# Reading a nanobody interface on LSm3

The nanobody covered a surface of the U6 snRNA-associated Sm-like protein LSm3 from Dikarya that was built mostly of β-strands, with hydrophobic side chains bordered by aspartates and arginines. All structures and outcomes described here were computed, and none was measured in an assay.

Target sequence: MADAVEDAGSVSEPMDLVRLLLDEVVCVKLRGDRELKGRLHAYDSHCNLVLGEVEETIYVVDDEDTEEDDLKTISRKSEMLFVRGDSVVLISPFTRS

Starting nanobody: EVQLVESGGGLVQPGGSLRLSCAASGFTFSDYWMSWVRQAPGKGLEWVATINDDGSGKYYVDSVKGRFTISRDNAKKSLYLQMNSLRAEDTAVYYCARIDFSAEPYTLDEMMKHRGQGTLVTVSS

Here is the predicted structure of the unmutated complex.
Amino acid sequence: MADAVEDAGSVSEPMDLVRLLLDEVVCVKLRGDRELKGRLHAYDSHCNLVLGEVEETIYVVDDEDTEEDDLKTISRKSEMLFVRGDSVVLISPFTRS
Amino acid sequence: EVQLVESGGGLVQPGGSLRLSCAASGFTFSDYWMSWVRQAPGKGLEWVATINDDGSGKYYVDSVKGRFTISRDNAKKSLYLQMNSLRAEDTAVYYCARIDFSAEPYTLDEMMKHRGQGTLVTVSS
Repeated sequence: MADAVEDAGSVSEPMDLVRLLLDEVVCVKLRGDRELKGRLHAYDSHCNLVLGEVEETIYVVDDEDTEEDDLKTISRKSEMLFVRGDSVVLISPFTRS
Repeated sequence: EVQLVESGGGLVQPGGSLRLSCAASGFTFSDYWMSWVRQAPGKGLEWVATINDDGSGKYYVDSVKGRFTISRDNAKKSLYLQMNSLRAEDTAVYYCARIDFSAEPYTLDEMMKHRGQGTLVTVSS
């Protein structure tokens, strides 16, 4: 994903959408099936983000207890979270579902 | 070695103004976003404001919008916070911090792990 940005100039398209979300509550999906919910305080052209009032969801596999592929979650809350742009897969408006 | 040195704090009456400065060394200042963070007595860290690398983007916590202005001078490797209309609740030690977007997403507490001494602002009559 990051490699295509330099060649295609596609950075401007994601940034157009992110600009509309400034100061709004957003859902951010990261590499590794991690999800963030937070208020978008700041961003740049590399999709680096500053989020506030953040709730982070991390999906993990629990090897200890299961012979089935149970997906477990870890939830973390943070006042602020600083996210490197190359970890960002998707930014969208927050929806409750 | 990254060094950030805050100054400009002091005792001021409510409604007064102060200008904080942060002198940076040991890194290419103009490549990094910078923040002001404060800690009131007996409280946790609170984000105050962030400025992007060229100064074109400035972002504030709601409680200081319209009263505080973050700025930077990349030639002087300096970060500033102009604080107007100060209130008692603005009393805190103020720190400047460099934002590293270089690793796993990280928290405010992690960003402040290597904080300096900060500069004390006391708003009292």

Numbering is sequential along each chain, without an antibody scheme. Initially, the binder's Trp33, Trp47 and Tyr59 lay along target residues His41 to Asp44, while CDR3 gathered around target Phe82.

## Step 1: Ser102→Asn/Ala103→Pro

After Ser102→Asn/Ala103→Pro, the nanobody was predicted to bind much as before, so the start remained the working design. Both CDR3 residues had only grazed target Arg84. Asn102 still did, while Pro103 made a backbone hydrogen bond to target Ser87, with no net benefit.

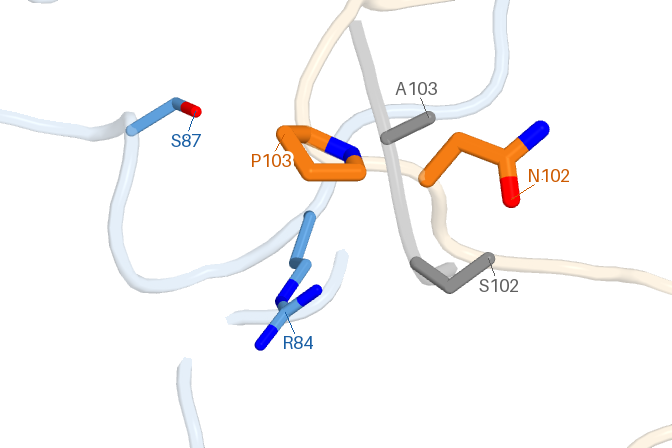
Ser102→Asn/Ala103→Pro, with old side chains in gray, new ones in orange, and target Arg84 and Ser87 in blue. Here and below, any dashes link polar atoms that lie close in one sampled model; only those that persist from model to model count as bonds in the text.

## Step 2: Trp33→Ile/Pro105→Tyr

By the model's reckoning, Trp33→Ile/Pro105→Tyr gave a weaker binder, and it was dropped. Trp33 in CDR1 had covered target Ala42, Tyr43, Asp44 and Val50, and Pro105 in CDR3 had nestled against target Leu30, Leu81 and Val83. The variant could not be placed reliably, leaving the cause unresolved.

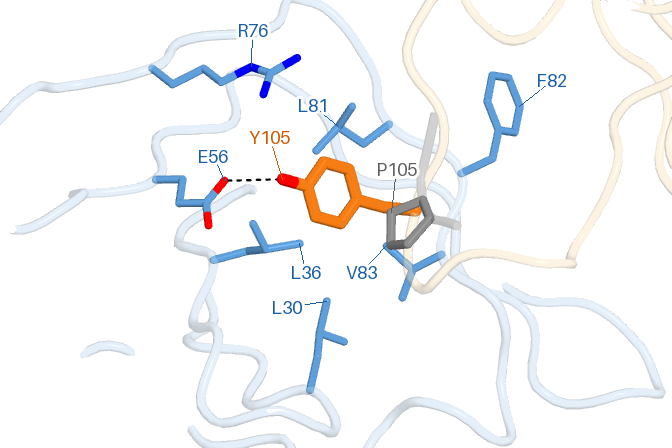
Pro105→Tyr near target Leu30, Leu81 and Val83.

## Step 3: Tyr59→Asn/Tyr106→Ser

Of the working design and Tyr59→Asn/Tyr106→Ser, neither was predicted to bind better, so the former stayed. In CDR2, Asn59 traded packing against target Leu22 and Ala42 for hydrogen bonds to Asp23 and the His41 backbone. In CDR3, Ser106 lost the ring's contact with target Phe82 but kept the main-chain hydrogen bond to it.

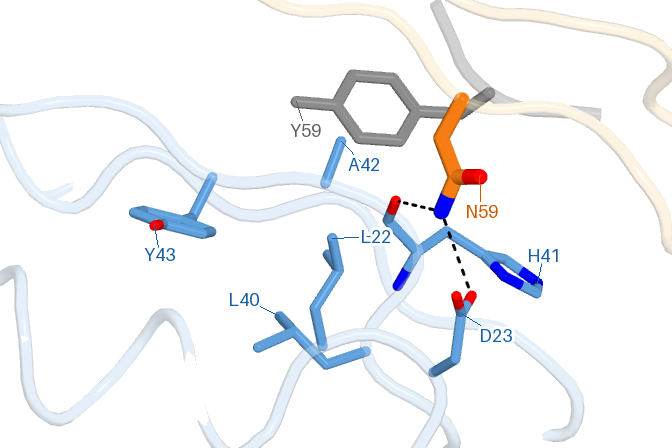
Tyr59→Asn beside target Leu22, Asp23 and His41.

## Step 4: Ser102→Asn/Tyr106→Phe

Judged against the working design, Ser102→Asn/Tyr106→Phe left modelled binding about the same and was not kept. Asn102 stayed peripheral, and Phe106 preserved both contacts with target Phe82, suggesting that the tyrosine hydroxyl contributed little.

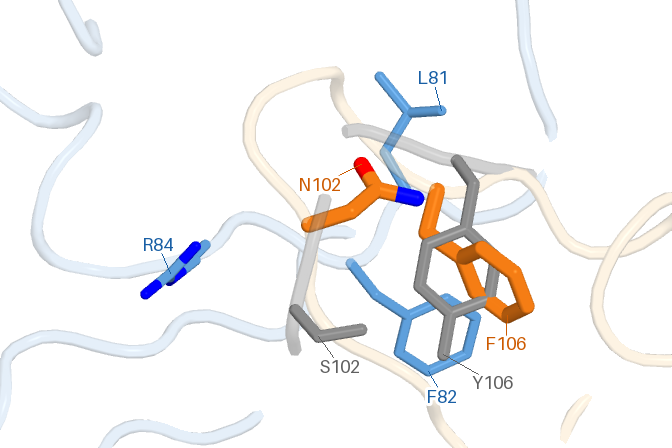
Ser102→Asn/Tyr106→Phe with target Leu81, Phe82 and Arg84.

## Step 5: Tyr59→Glu/Ala103→Ser

After Tyr59→Glu/Ala103→Ser, binding was expected to loosen, and the pair was set aside. No dependable pose emerged. Replacing the ring that lay on target Leu22, His41 and Ala42 with a carboxylate near Asp23 may have been unfavorable, but that mutation was not isolated.

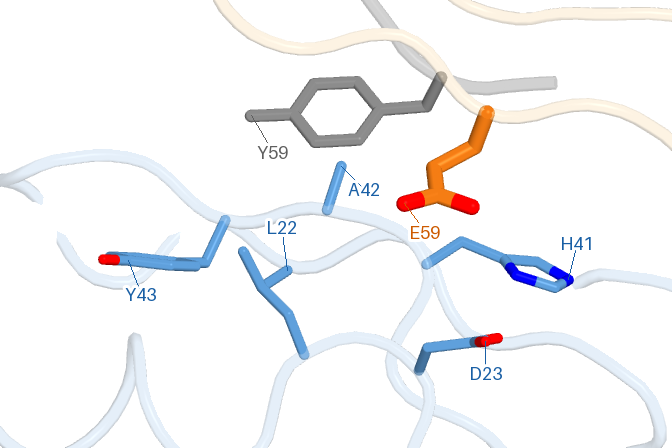
Tyr59→Glu near target Leu22, Asp23 and His41.

## Step 6: Trp33→Tyr/Pro105→Tyr

The model rated Trp33→Tyr/Pro105→Tyr a weaker binder than the working design, which stayed. Its placement was uncertain too. Tyr105, shared with step 2, may have been too large for the proline's hydrophobic niche, although both variants also lost Trp33.

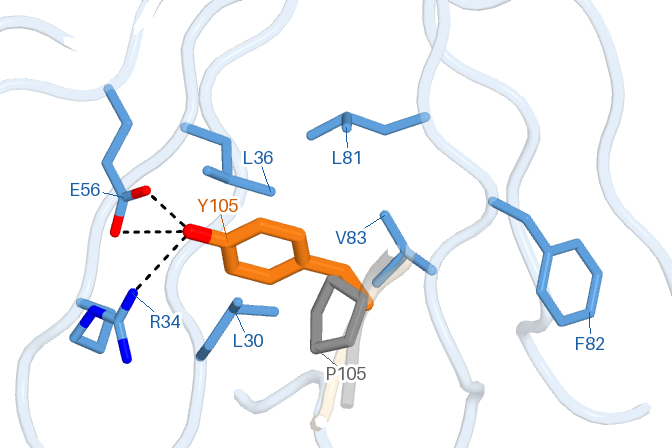
Pro105→Tyr among target Leu30, Arg34, Leu81 and Val83.

## Step 7: Pro105→Ala/Met111→Leu

Between Pro105→Ala/Met111→Leu and the working design, the prediction favored neither, and nothing was carried forward. Ala105 lost target Leu30 but still reached Leu81 and Val83, while Leu111 in CDR3 took over the methionine's contact with target Phe82. Both nonpolar replacements seemed tolerable here.

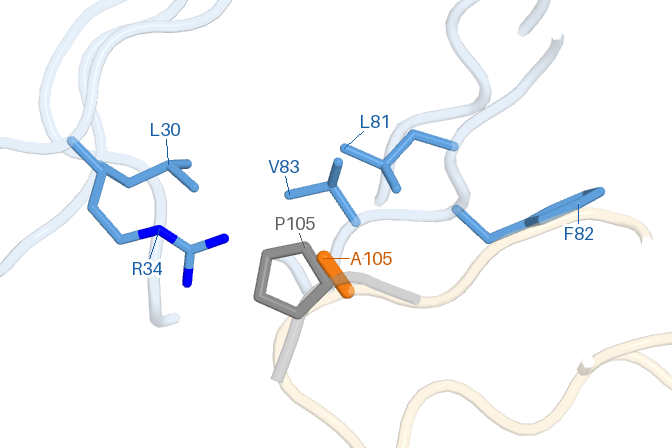
Pro105→Ala with target Leu30, Leu81 and Val83.

## Step 8: Trp33→Arg/Thr107→Gln

Relative to the working design, Trp33→Arg/Thr107→Gln greatly diminished predicted binding and was discarded. Thr107 in CDR3 had merely brushed the target, so exchanging the well-packed Trp33 for a charged residue seemed the likelier cause. There was no trustworthy pose to confirm this.

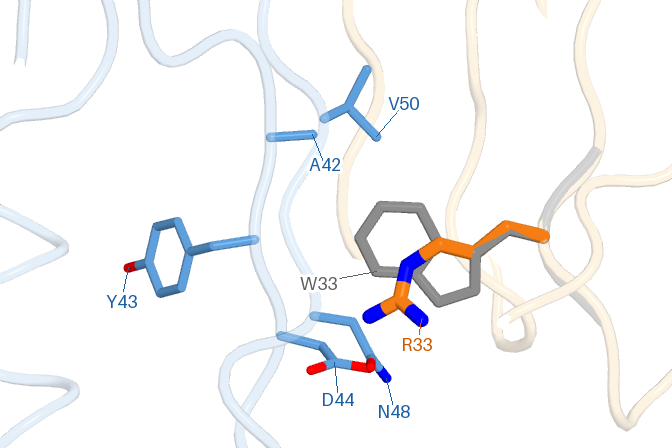
Trp33→Arg, laid onto the earlier design's pose, near target Ala42, Tyr43, Asp44 and Val50.

## Step 9: Trp33→Met/Asp53→Gln

After Trp33→Met/Asp53→Gln, the nanobody was predicted to bind far more tightly and became the working design. Met33 kept only the contact with target Asp44. In CDR2, Asp53 had lacked a steady partner, whereas Gln53 hydrogen-bonded to that same target aspartate.

The binder's Thr50, Tyr59 and Phe101 also gained contacts with target Ala42, the Tyr43 backbone and Val83, respectively. A neutral donor plausibly suited this acidic spot better than a carboxylate, though the two mutations could not be credited separately.

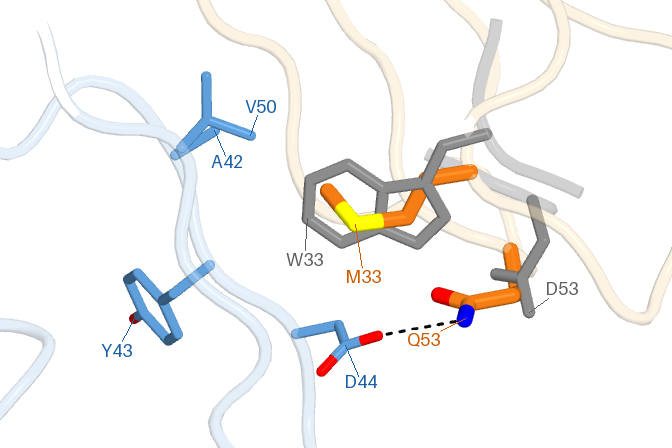
Trp33→Met/Asp53→Gln beside target Ala42, Tyr43, Asp44 and Val50.

## Step 10: Ala103→Asp/Tyr106→Glu

As modelled, Ala103→Asp/Tyr106→Glu made a stronger binder still, and both mutations were kept. Asp103 exchanged a backbone hydrogen bond to target Ser87 for a salt bridge with Arg84. Glu106 gave up packing on target Phe82 but retained the main-chain bond. The new charge pair may have outweighed both that loss and the approach of binder Lys65 to target Arg39.

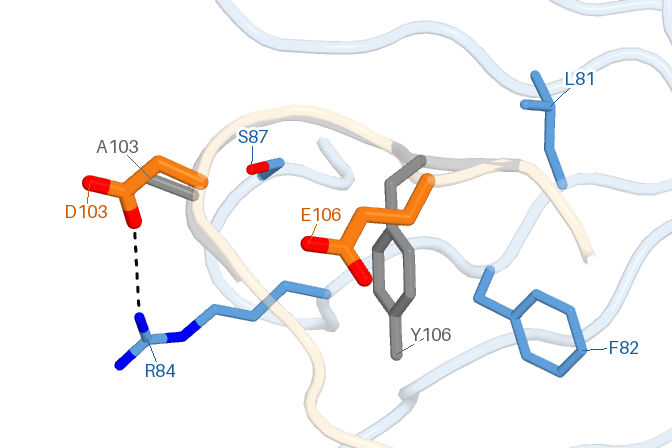
Ala103→Asp/Tyr106→Glu with target Phe82, Arg84 and Ser87.

## Step 11: Phe101→Trp/Ser102→Trp

Of Phe101→Trp/Ser102→Trp and the working design, the better predicted binder was the working design, which was retained. In CDR3, Trp101 kept the phenylalanine's contacts with target Asn48, Phe82, Val83 and Arg84 and added Leu49, while Trp102 hardly engaged. These contacts did not explain the decline.

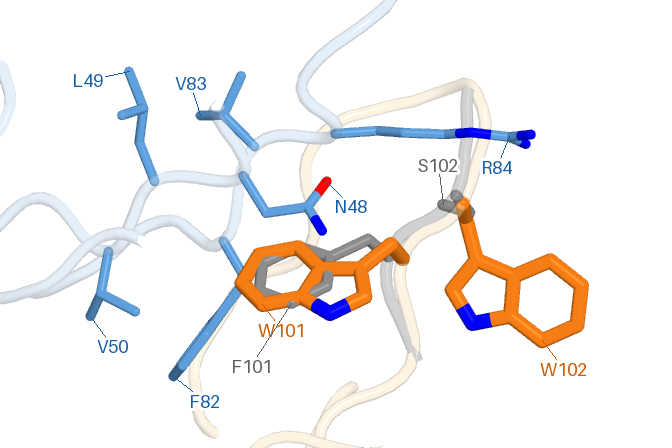
Phe101→Trp/Ser102→Trp near target Asn48, Leu49, Phe82 and Arg84.

## Step 12: Ile99→Val/Ser102→Asp

Compared with the working design, Ile99→Val/Ser102→Asp brought no real change in computed binding and was passed over. The shorter Val99 in CDR3 still reached target Phe82. Asp102, despite its complementary charge, only skimmed target Arg84.

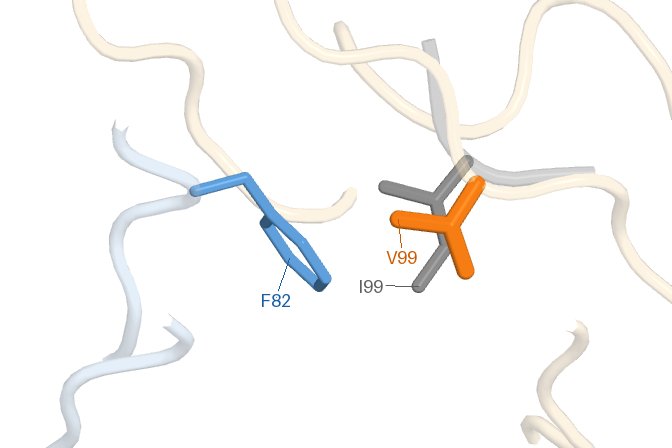
Ile99→Val against target Phe82.

## Step 13: Tyr59→Val/Phe101→Leu

After Tyr59→Val/Phe101→Leu, predicted binding was far looser, and the variant was dropped. The pose shifted, with Val59 touching target Leu22, Asp23 and His41 but losing Ala42 and Tyr43, hydrogen bond included. Leu101 held only target Phe82. The smaller aliphatic groups apparently could not span what the two rings had covered.

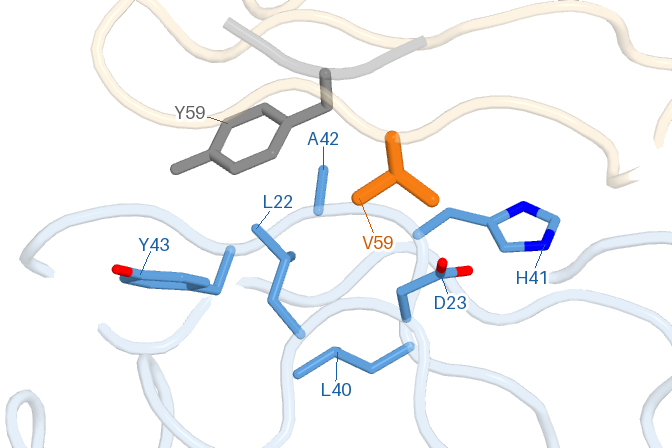
Tyr59→Val beside target Leu22, Asp23, His41 and Tyr43.

## Step 14: Ser102→Thr/Pro105→Arg

In the model's estimate, Ser102→Thr/Pro105→Arg bound more weakly, so it was not adopted. Arg105 formed a salt bridge with target Glu56 but left Leu81 and sat close to Arg34 and Arg76. Thr102 gained a backbone hydrogen bond to target Arg84, while binder Asp103 lost its salt bridge there. Repulsion and lost contacts probably outweighed the gains.

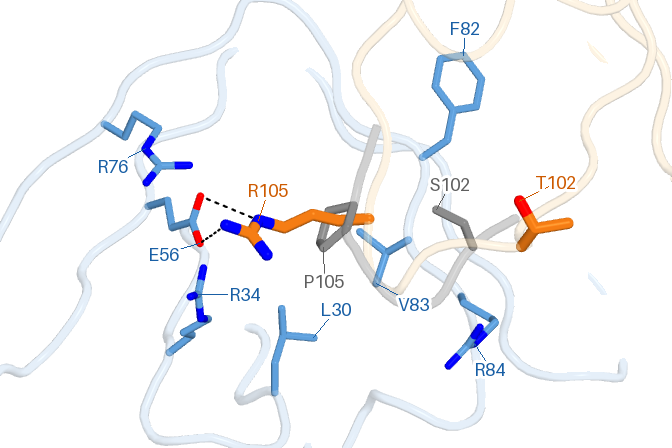
Ser102→Thr/Pro105→Arg among target Arg34, Glu56, Arg76 and Arg84.

## Step 15: Asp103→Pro/Thr107→Ser

Neither Asp103→Pro/Thr107→Ser nor the working design was the better predicted binder, so the working design stood. Pro103 replaced the salt bridge with packing on target Arg84 and a backbone hydrogen bond to Ser87, apparently an even trade. Ser107 remained marginal.

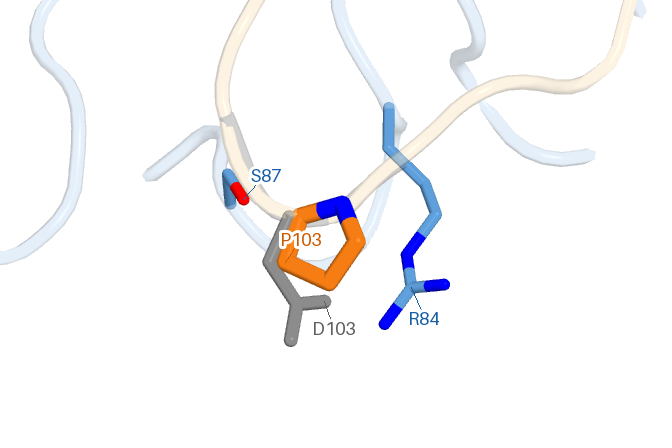
Asp103→Pro beside target Arg84 and Ser87.

## Step 16: Ile99→Thr/Met111→Ala

Judged against the working design, Ile99→Thr/Met111→Ala improved predicted binding and was carried forward. Both smaller residues still touched target Phe82, and binder Met112 now joined them. Trimming the pair may have let CDR3 settle more closely around that ring.

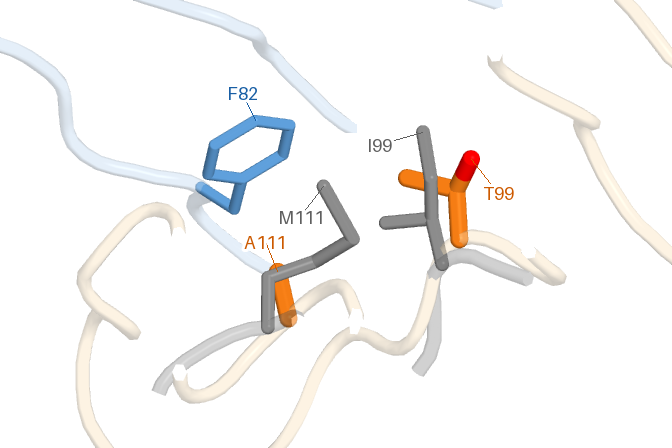
Ile99→Thr/Met111→Ala around target Phe82.

## Step 17: Thr99→Ala/Ala111→Leu

After Thr99→Ala/Ala111→Leu, the nanobody was expected to bind far more loosely, and neither mutation was kept. Both positions still contacted target Phe82, but binder Met112 no longer did. Leu111 had been tolerated alongside Ile99 in step 7, so the cost may have come from Ala99 or from the combination.

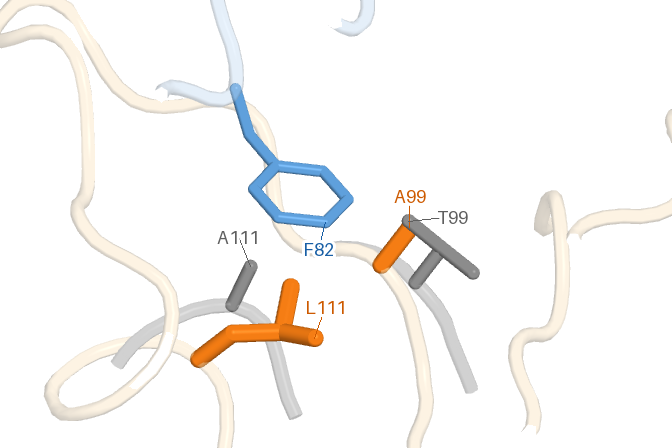
Thr99→Ala/Ala111→Leu around target Phe82.

## Step 18: Thr50→Trp/Phe101→Thr

By the model's reckoning, Thr50→Trp/Phe101→Thr gave a much weaker binder, leaving the working design in place. Trp50 in CDR2 reached beyond target Ala42 to Val50 and Phe82, while Thr101 offered only a backbone hydrogen bond to target Arg84. The pose shifted, and binder Met33 and Gln53 both lost target Asp44. The added bulk, the missing phenyl ring or both could have been responsible.

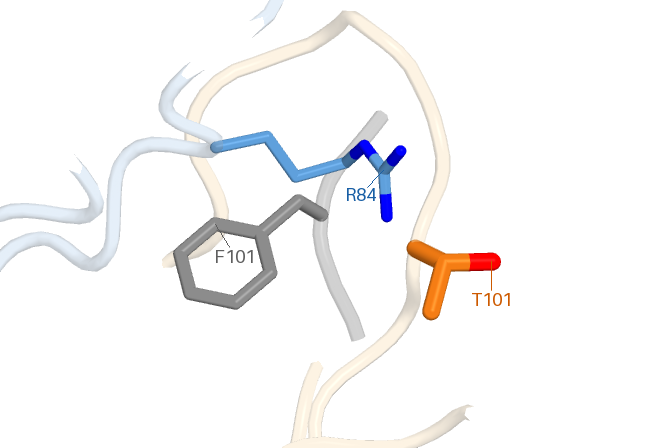
Phe101→Thr near target Arg84, with the old binder laid onto the new pose.

## The final design

The best design was that of step 16, predicted to bind far better than the start. It carried Trp33→Met/Asp53→Gln/Ile99→Thr/Ala103→Asp/Tyr106→Glu/Met111→Ala.

Final sequence: EVQLVESGGGLVQPGGSLRLSCAASGFTFSDYMMSWVRQAPGKGLEWVATINQDGSGKYYVDSVKGRFTISRDNAKKSLYLQMNSLRAEDTAVYYCARTDFSDEPETLDEAMKHRGQGTLVTVSS

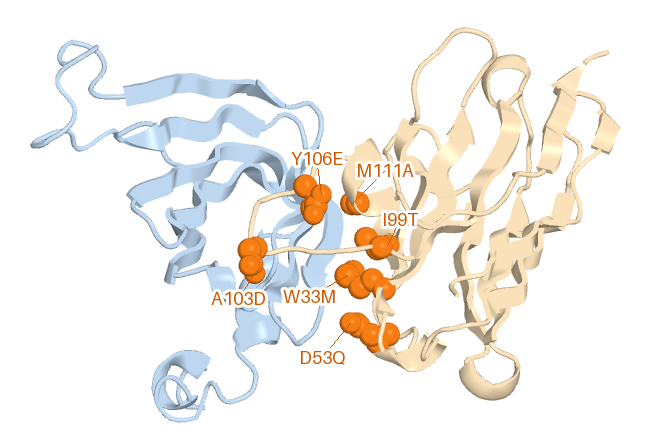
The final complex, with the target in pale blue, the binder in pale orange and side chains that differ from the start as orange spheres.

## What LSm3 wants from a binder

The predictions favored a CDR3 that surrounded target Phe82, using Phe101, Leu108, Met112 and the compact Thr99 and Ala111 pair. Binder position 106 supplied a main-chain hydrogen bond with varied side chains, while 105 suited a small nonpolar residue such as proline or alanine.

Along target His41 to Asp44, the favored binder residues were Trp47, Thr50, Tyr59 and Met33 together with the hydrogen-bonding Gln53. Binder Glu104 and Asp103 paired with target Arg34 and Arg84, although a variant with proline at 103 did as well. Positions 102 and 107 contributed little contact.

Since mutations came in pairs, the cautions are inferences. The predictions disfavored tyrosine or arginine at binder position 105, arginine at 33, glutamate or valine at 59, tryptophan at 50, Ala99 combined with Leu111, and every replacement tried for Phe101.